Side-chain changes in a nanobody against a DUF3768 protein

The target is a DUF3768 domain-containing protein from Alphaproteobacteria: MSGRDENTRACNIQAENRAAQIAALNDAFRAGASSGTFAITQGVIALGRGAVVQIMERVQSFTAFYTDNDPYGERDFGAFEWLGQLIYWKIDYYDRQMWQGSPDPADPAVTTRVLTIMLASEY

The starting nanobody, numbered sequentially rather than by an antibody scheme: QVQLVESGGGLVQAGGSLRLSCAASGFTSGRLIVHWYRQAPGKEREWVAAIAVAIGLTHYADSVKGRFTISRDNAKNTVYLQMNSLKPEDTAVYYCNVRELGRGGESDDYWGQGTQVTVSS

A model of the two together, with the target as the first chain:
């Protein structure tokens, strides 16, 4: 195996490990085990307080990740149907002061996570 | 194609008010951080205020706290800067700066052309 082929393989393994680190942080945050902010759009709020509670529970327990809907393995996006409404959720990685994107989403010390829950039409 | 259009600038007497708008279109993501900057003649560009649009979290420079309010209207894809109790030292060209979050924490940076605010004594 040439040195170039070995370097390419090492880069792929590093990318997979980094994605797994980010996904674990996203899982912990989504499930309520770590700090971050949930944001709920007006479209979801308009469904009613009981609906918001049920939708939040569905987001927190979401596990339906597959290669075709999570191709980078970060587990940072999902969709589900709630009473005929298509609901999306998405985690975004901000820096600590929310001035721009996080310099390293794998490092919680420099990252503020925001999970947005929205109607598919709002995405 | 991304477009940023600032508006609402003008001439106002000290103690007056103006409302600036930054209308943003052509972005592929609704996850924006909008900043206002200003630049007076012969001075460096100075940061004024910011809003993380998804959650409405705001930040202000000390020089404008209590006088300026940044807000959003997501239905119109517009961010506002309400400027009250204006002083001659607020005279500047005001710029809207939009940072759009991409994949993996990356962000892209876009600038408007600016709108003039002149505060007379």

All structures and binding effects described here are predicted by computation, and none has been measured.

The first design makes the changes H35L and R103L. In the starting binder, which is the initial incumbent, H35 in CDR1 rests against target W99 and hydrogen bonds to its backbone, while R103 in CDR3 touches target Y72 and forms a salt bridge with target E74. Relative to the incumbent, this pair is predicted to bind far worse. No reliable complex emerges. Leucine can make neither polar interaction, which may explain the loss, but the two effects cannot be separated.

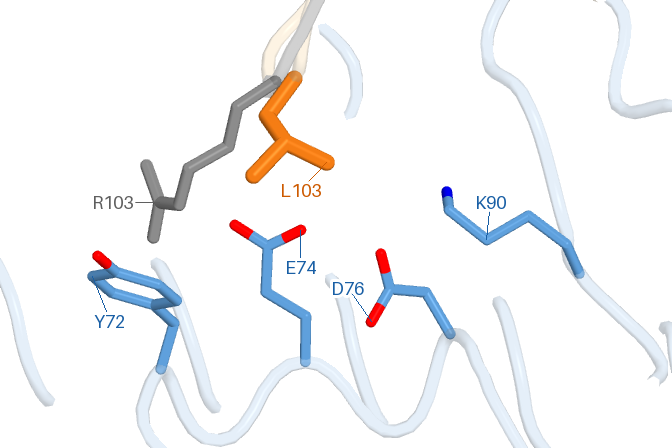
R103L near target Y72, E74, D76 and K90, with the variant laid onto the earlier pose, the old side chain gray, the new one orange and target residues blue. Dashes in these pictures mark polar contacts in a single prediction; the text counts only contacts that most of the models share.

Next come I33N and L101M. Binder I33 in CDR1 contacts target Y94, M98, W99 and Q100, and binder L101 in CDR3 contacts target D92, Y94 and G101. The computed call is that binding is down, so the starting design stays. The variant's placement is uncertain. A polar asparagine may suit that largely hydrophobic patch poorly, though this design does not test it alone.

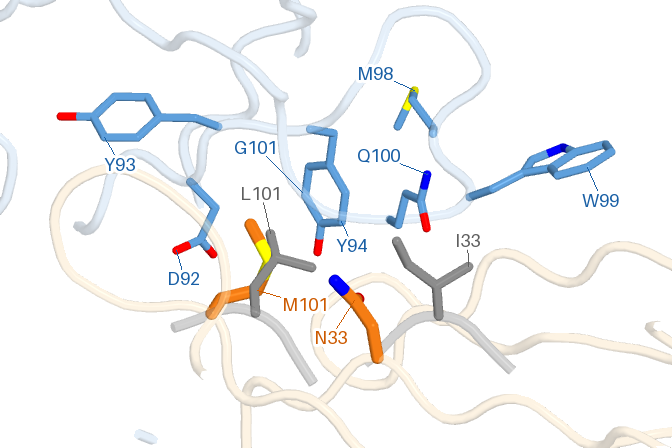
I33N and L101M among target D92, Y94, M98, W99 and Q100.

A54V changes a CDR2 alanine that only grazes target A39 and Y94. Introducing it raises the binder's predicted affinity greatly, and this design becomes the incumbent. V54 now sits against target Y94 and V114, while binder I33 loses contact with target M98. The two extra methyl groups probably fill hydrophobic space that alanine leaves empty.

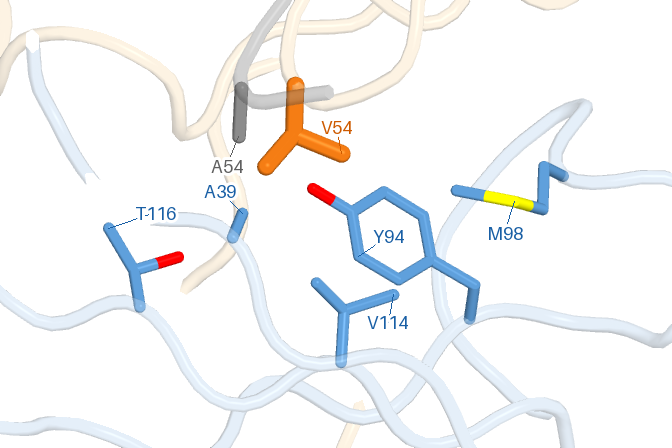
A54V beside target A39, Y94 and V114.

With V54 in place, the next design makes R103Y and G104K in CDR3. R103 meets target Y72 and pairs with target E74, while G104 lightly brushes target E74, Y93 and P105. Binding-wise, the variant is predicted to be severely impaired, and it is dropped. It finds no dependable docked position. Losing the salt bridge or the glycine's flexibility could each contribute.

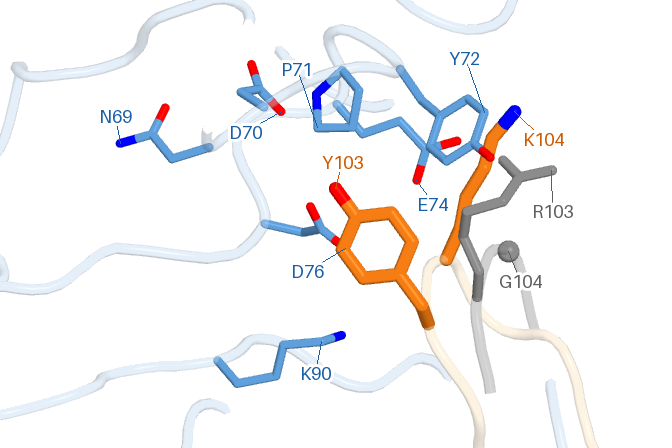
R103Y and G104K near target D70, Y72, E74 and D76.

R103M and G104V replace the same binder residues, the arginine at target Y72 and E74 and its loosely engaged glycine neighbor. Modeling suggests that this pair loosens binding greatly, so the incumbent stands. Again the complex is too uncertain to read. Methionine keeps a long side chain without the charge, and valine restricts the backbone, so the same explanations remain plausible.

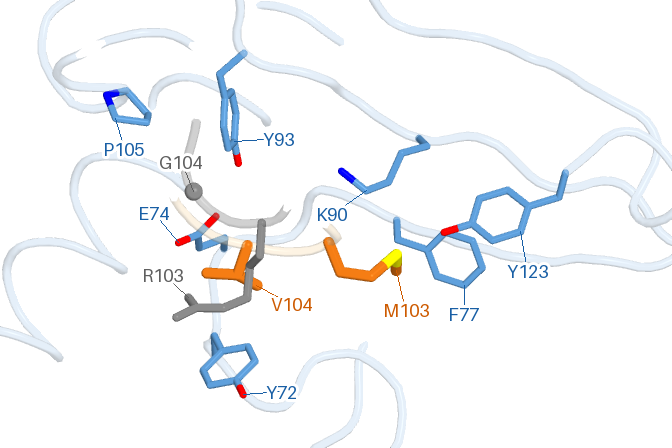
R103M and G104V with target Y72, E74, Y93 and P105.

Another design combines L57V and R99K. Binder L57 in CDR2 lies against target M98, and binder R99 in CDR3 hydrogen bonds to the backbone of target W99. With these changes, the binder is expected to bind more readily, and both are carried forward. V57 still reaches target M98, but K99 only skims target W99 and Q100, and binder S107 loses its hydrogen bond to the backbone of target G101. These contacts do not explain the gain, though they suggest that neither hydrogen bond is essential.

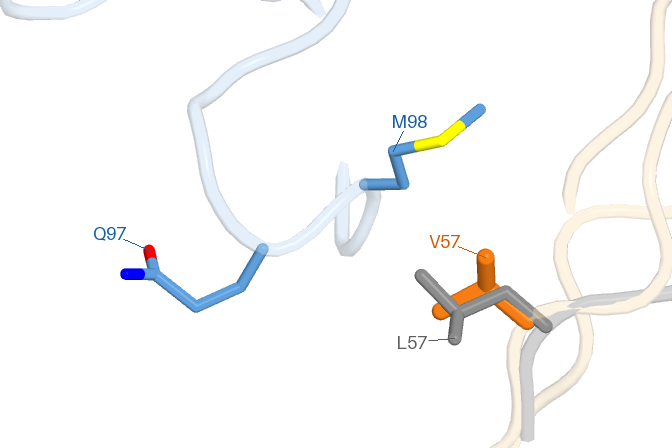
L57V next to target Q97 and M98.

I33P and I55V follow. Binder I33 touches target Y94, W99 and Q100, and binder I55 in CDR2 touches target M98. Relative to the incumbent, the pair is expected to bind far worse and is set aside. P33 keeps target Y94 and W99 but loses Q100, while V55 meets target T37, M98 and V114. Some contacts appear elsewhere, yet binder V54 loses target Y94 and V114. Proline may distort the backbone, or the shorter valine may shift CDR2, undoing the fit of V54.

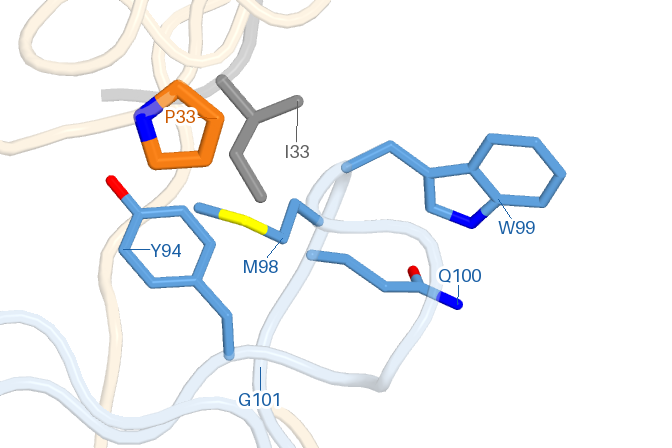
I33P facing target Y94, W99 and Q100.

A52I changes a CDR2 alanine that sits against target M98. The computed call is that binding is sharply down, so alanine stays. I52 reaches both Y94 and M98 on the target, but binder V54 loses target Y94 and V114, and binder V57 loses target M98. The larger side chain probably props its neighbors away from the surface. A contact gained at one position has to be weighed against what happens around it.

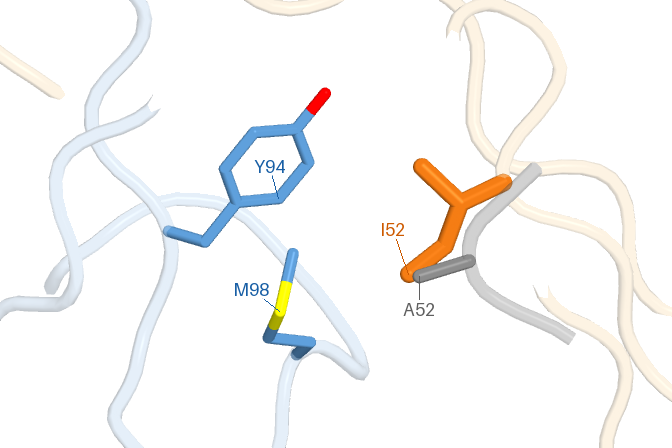
A52I beside target Y94 and M98.

The next pair is I55L and L101E. Binder I55 leans on target M98, and binder L101 lies over target D92 and Y94. Introducing these changes lowers predicted affinity greatly, and neither is kept. No trustworthy arrangement of the chains results. Glutamate would put a negative charge beside target D92, so repulsion is a reasonable suspect, although the altered shape at binder position 55 may also matter.

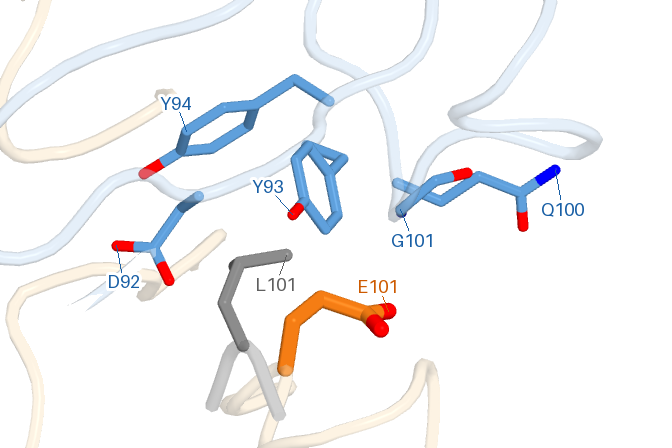
L101E near target D92 and Y94, with the variant laid onto the earlier pose.

H35M replaces the binder histidine that touches target W99 and hydrogen bonds to its backbone. In predicted binding, this variant is impaired, and histidine is retained. M35 still lies against the tryptophan, but the hydrogen bond is gone. Because this change comes alone, it suggests that the polar interaction adds something that hydrophobic contact does not replace.

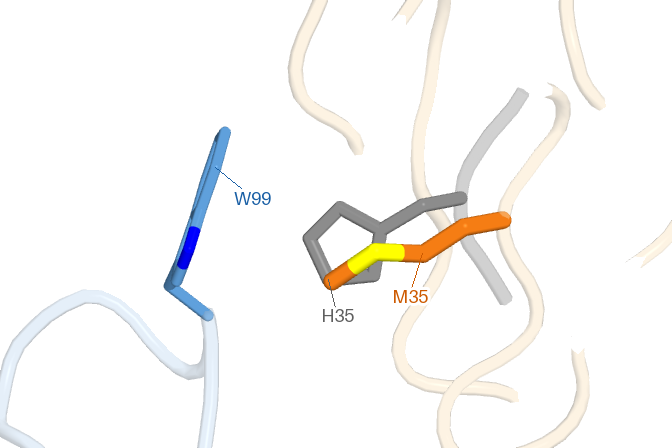
H35M next to target W99.

K99H and L101M both alter CDR3. K99 makes only glancing contact with target W99 and Q100, and L101 covers target D92 and Y94. The modeled complex suggests that the pair tightens binding, making this the new incumbent. H99 has no persistent target contact, and M101 keeps the leucine's partners. Further along the loop, binder G102 gains a backbone hydrogen bond to target K90, and binder R103 gains a hydrogen bond to the backbone of target N69 and a salt bridge with target D70. The loop may therefore be settling into a better position. Neither change earns the credit alone, but methionine's acceptance here points toward I33N as the earlier liability.

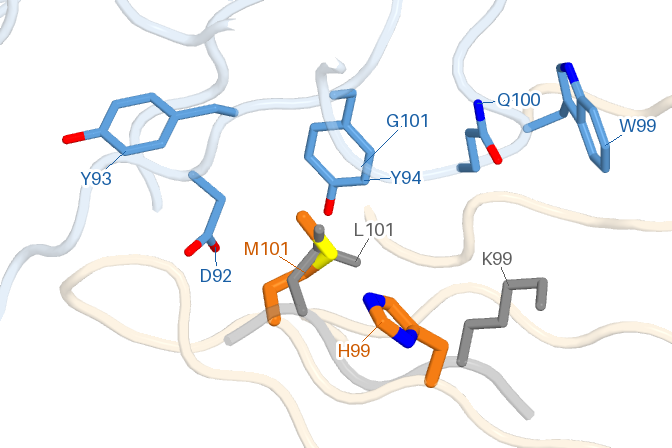
K99H and L101M with target D92, Y94, W99 and Q100.

T28Y and A52I are then tried together. Binder T28 in CDR1 touches target E122 and hydrogen bonds to its backbone, while binder A52 meets target M98. So changed, the binder is expected to bind less readily, and the incumbent remains. Y28 stays against target E122 without the hydrogen bond, and I52 contacts target Y94, M98 and W99. Binder I33 loses target W99, and binder H59 trades packing against target Q97 for a hydrogen bond to the backbone of target M98. Crowding by I52 and the missing threonine bond are both plausible causes.

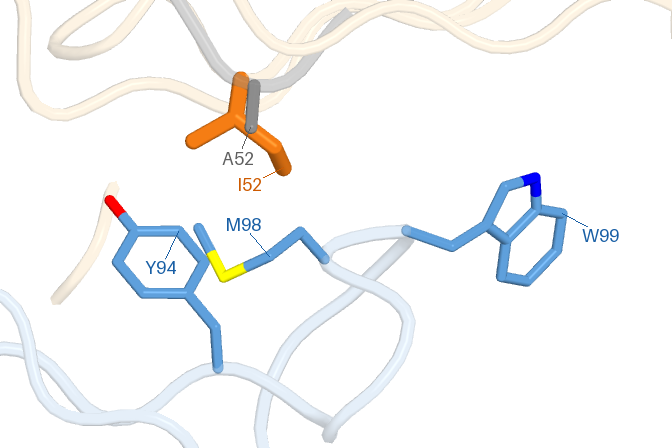
A52I among target Y94, M98 and W99.

I33T alters the binder isoleucine that contacts target Y94, W99 and Q100. Relative to the incumbent, it is predicted to bind far worse and is discarded. T33 holds target Y94 and Q100 but misses W99. Nearby, binder A52 moves from target M98 to Y94, binder H99 picks up target Q100, and binder M101 loses target D92. Threonine is branched like isoleucine but smaller and more polar, so this site probably needs the fuller hydrophobic side chain.

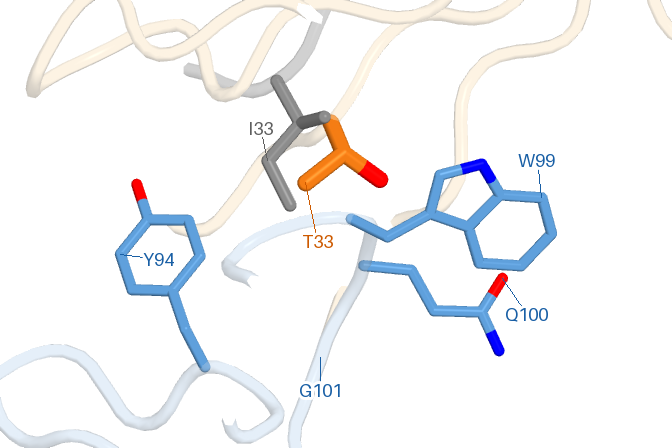
I33T beside target Y94, W99 and Q100.

The next design makes S29E and I55F. Binder S29 in CDR1 shares a backbone-to-backbone hydrogen bond with target E122, and binder I55 rests on target M98. The computed call is that binding is steeply down, and both changes are dropped. The binder cannot be placed with confidence. The new glutamate might repel target E122, or the phenyl ring might be too bulky beside target M98.

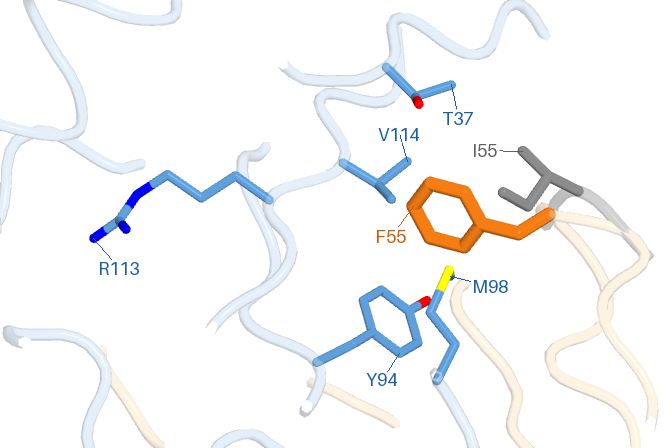
I55F near target T37, M98 and V114, with the variant laid onto the earlier pose.

V54W changes the binder valine seated against target Y94 and V114. Introducing tryptophan lowers predicted affinity greatly, so valine stays. There is no reliable complex to inspect, but the series is informative. Valine outperforms both alanine and tryptophan, as one would expect of a small hydrophobic space with little room to spare.

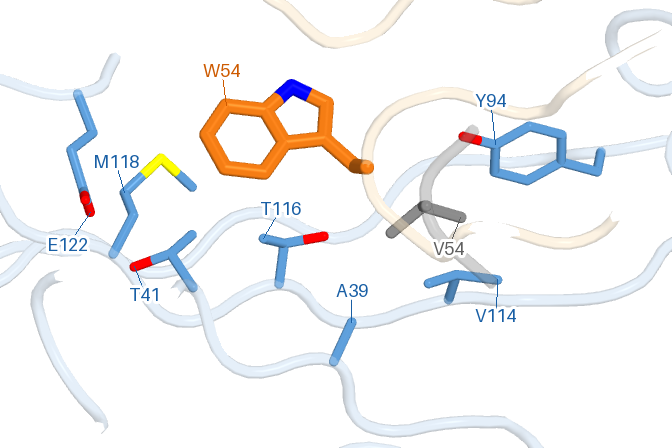
V54W with target A39, Y94, V114 and T116.

T28P and L32R both fall in CDR1. T28 touches target E122 and bonds to its backbone, while L32 scarcely reaches target Y94. In modeled binding, the variant is heavily impaired, and it is not kept. P28 merely brushes target Y123, and R32 remains marginal at target Y94. In CDR3, H99 gains target Q100, M101 exchanges target D92 for G101, and G102 loses its bond to target K90. Losing threonine's hold on target E122 may contribute, as may a disturbance of the loops by either new residue.

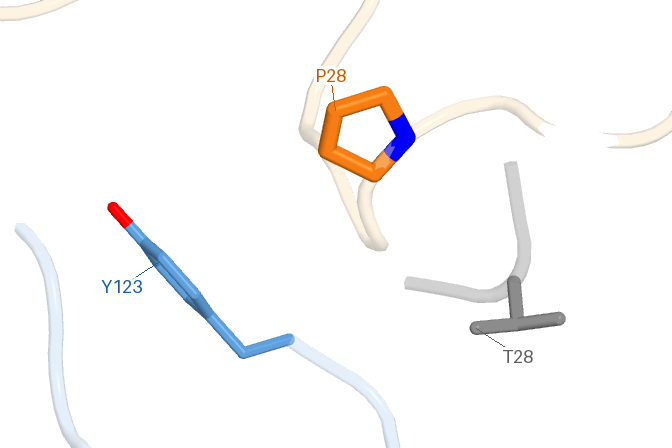
T28P near target Y123, with the old binder laid onto the new pose.

M101N and G104K return to CDR3, where M101 lies on target D92 and Y94 and G104 grazes target Y72 and E74. Modeling suggests that the pair loosens binding greatly, leaving the incumbent in place. The docked geometry is unresolved. Asparagine may give up hydrophobic contact with target Y94, and lysine may be hard to accommodate in the loop.

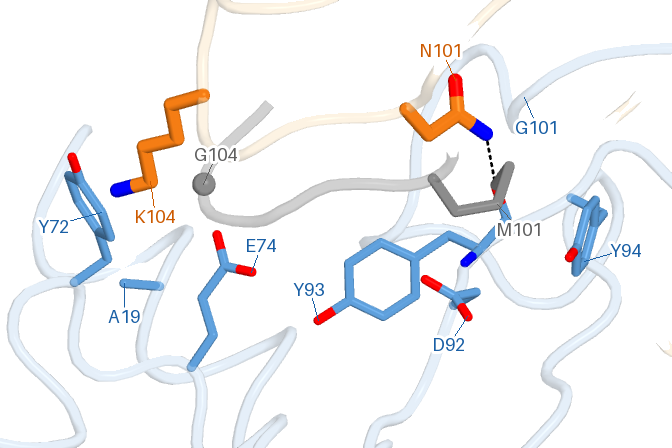
M101N and G104K with target Y72, E74, D92 and Y94.

G104S changes only that binder glycine, which sits at the fringe of target Y72 and E74. With serine there, the binder is expected to bind about as before, and the incumbent is retained. S104 touches target Y72 and hydrogen bonds to target E74, but binder G102 loses its bond to target K90 and binder R103 loses contact with target Y72. The gains and losses appear to cancel, which also suggests that glycine is not strictly required.

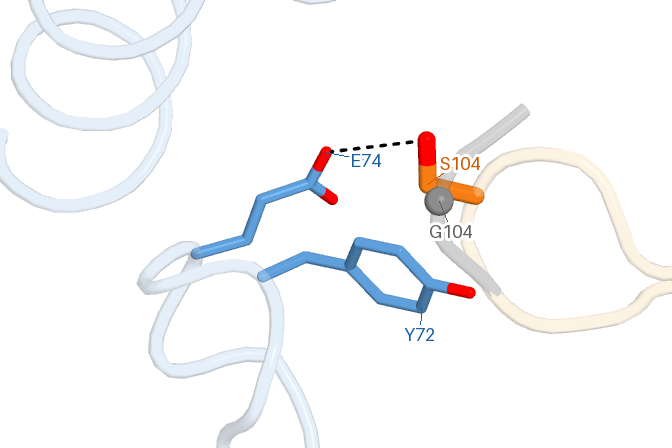
G104S beside target Y72 and E74.

The best design overall carries A54V, L57V, R99H (by way of lysine) and L101M, has a confidently modeled interface, and is predicted to bind far better than the start: QVQLVESGGGLVQAGGSLRLSCAASGFTSGRLIVHWYRQAPGKEREWVAAIAVVIGVTHYADSVKGRFTISRDNAKNTVYLQMNSLKPEDTAVYYCNVHEMGRGGESDDYWGQGTQVTVSS

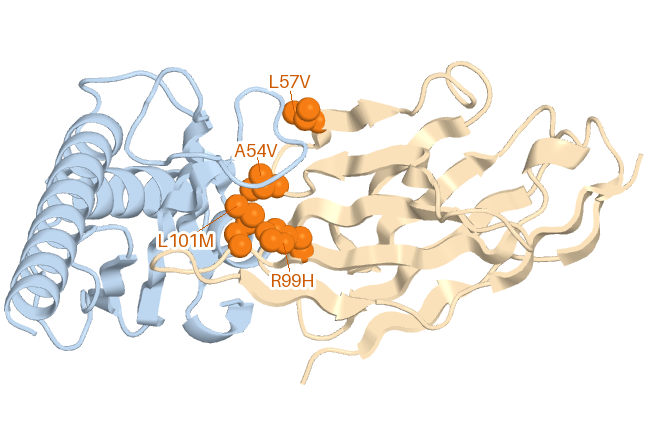
The whole final complex, with the target pale blue, the binder pale orange and the side chains that differ from the start as orange spheres.

For this target, the predictions favor closely sized hydrophobic side chains over the patch formed by target Y94, M98, W99 and V114. On the binder, that means isoleucine at 33, a small alanine at 52 and valine at 54, the one change that improves predicted binding when tested alone. Binder I55 and V57 cover target M98, and binder M101 covers target D92 and Y94, though the evidence for these comes from paired changes.

Around that patch, the predictions favor keeping polar anchors. Binder H35 bonds to the backbone of target W99, binder H59 to that of target Q97, and binder T28 and S29 to that of target E122, with only H35 tested alone. In the final model, binder R31 pairs with target D92, binder G102 bonds to target K90, and binder R103 pairs with target D70 and D76. Every design replacing R103 fares far worse, always alongside another change. Binder position 99 seems to need no direct contact, and position 104 accepts glycine or serine.

The predictions argue against extra bulk at binder position 52, a very large ring at 54, and polar residues or proline at 33. Less directly, they also disfavor acidic or short polar side chains at 101 and larger residues at 104. Above all, they favor changes that add contact without displacing the neighboring contacts already in place.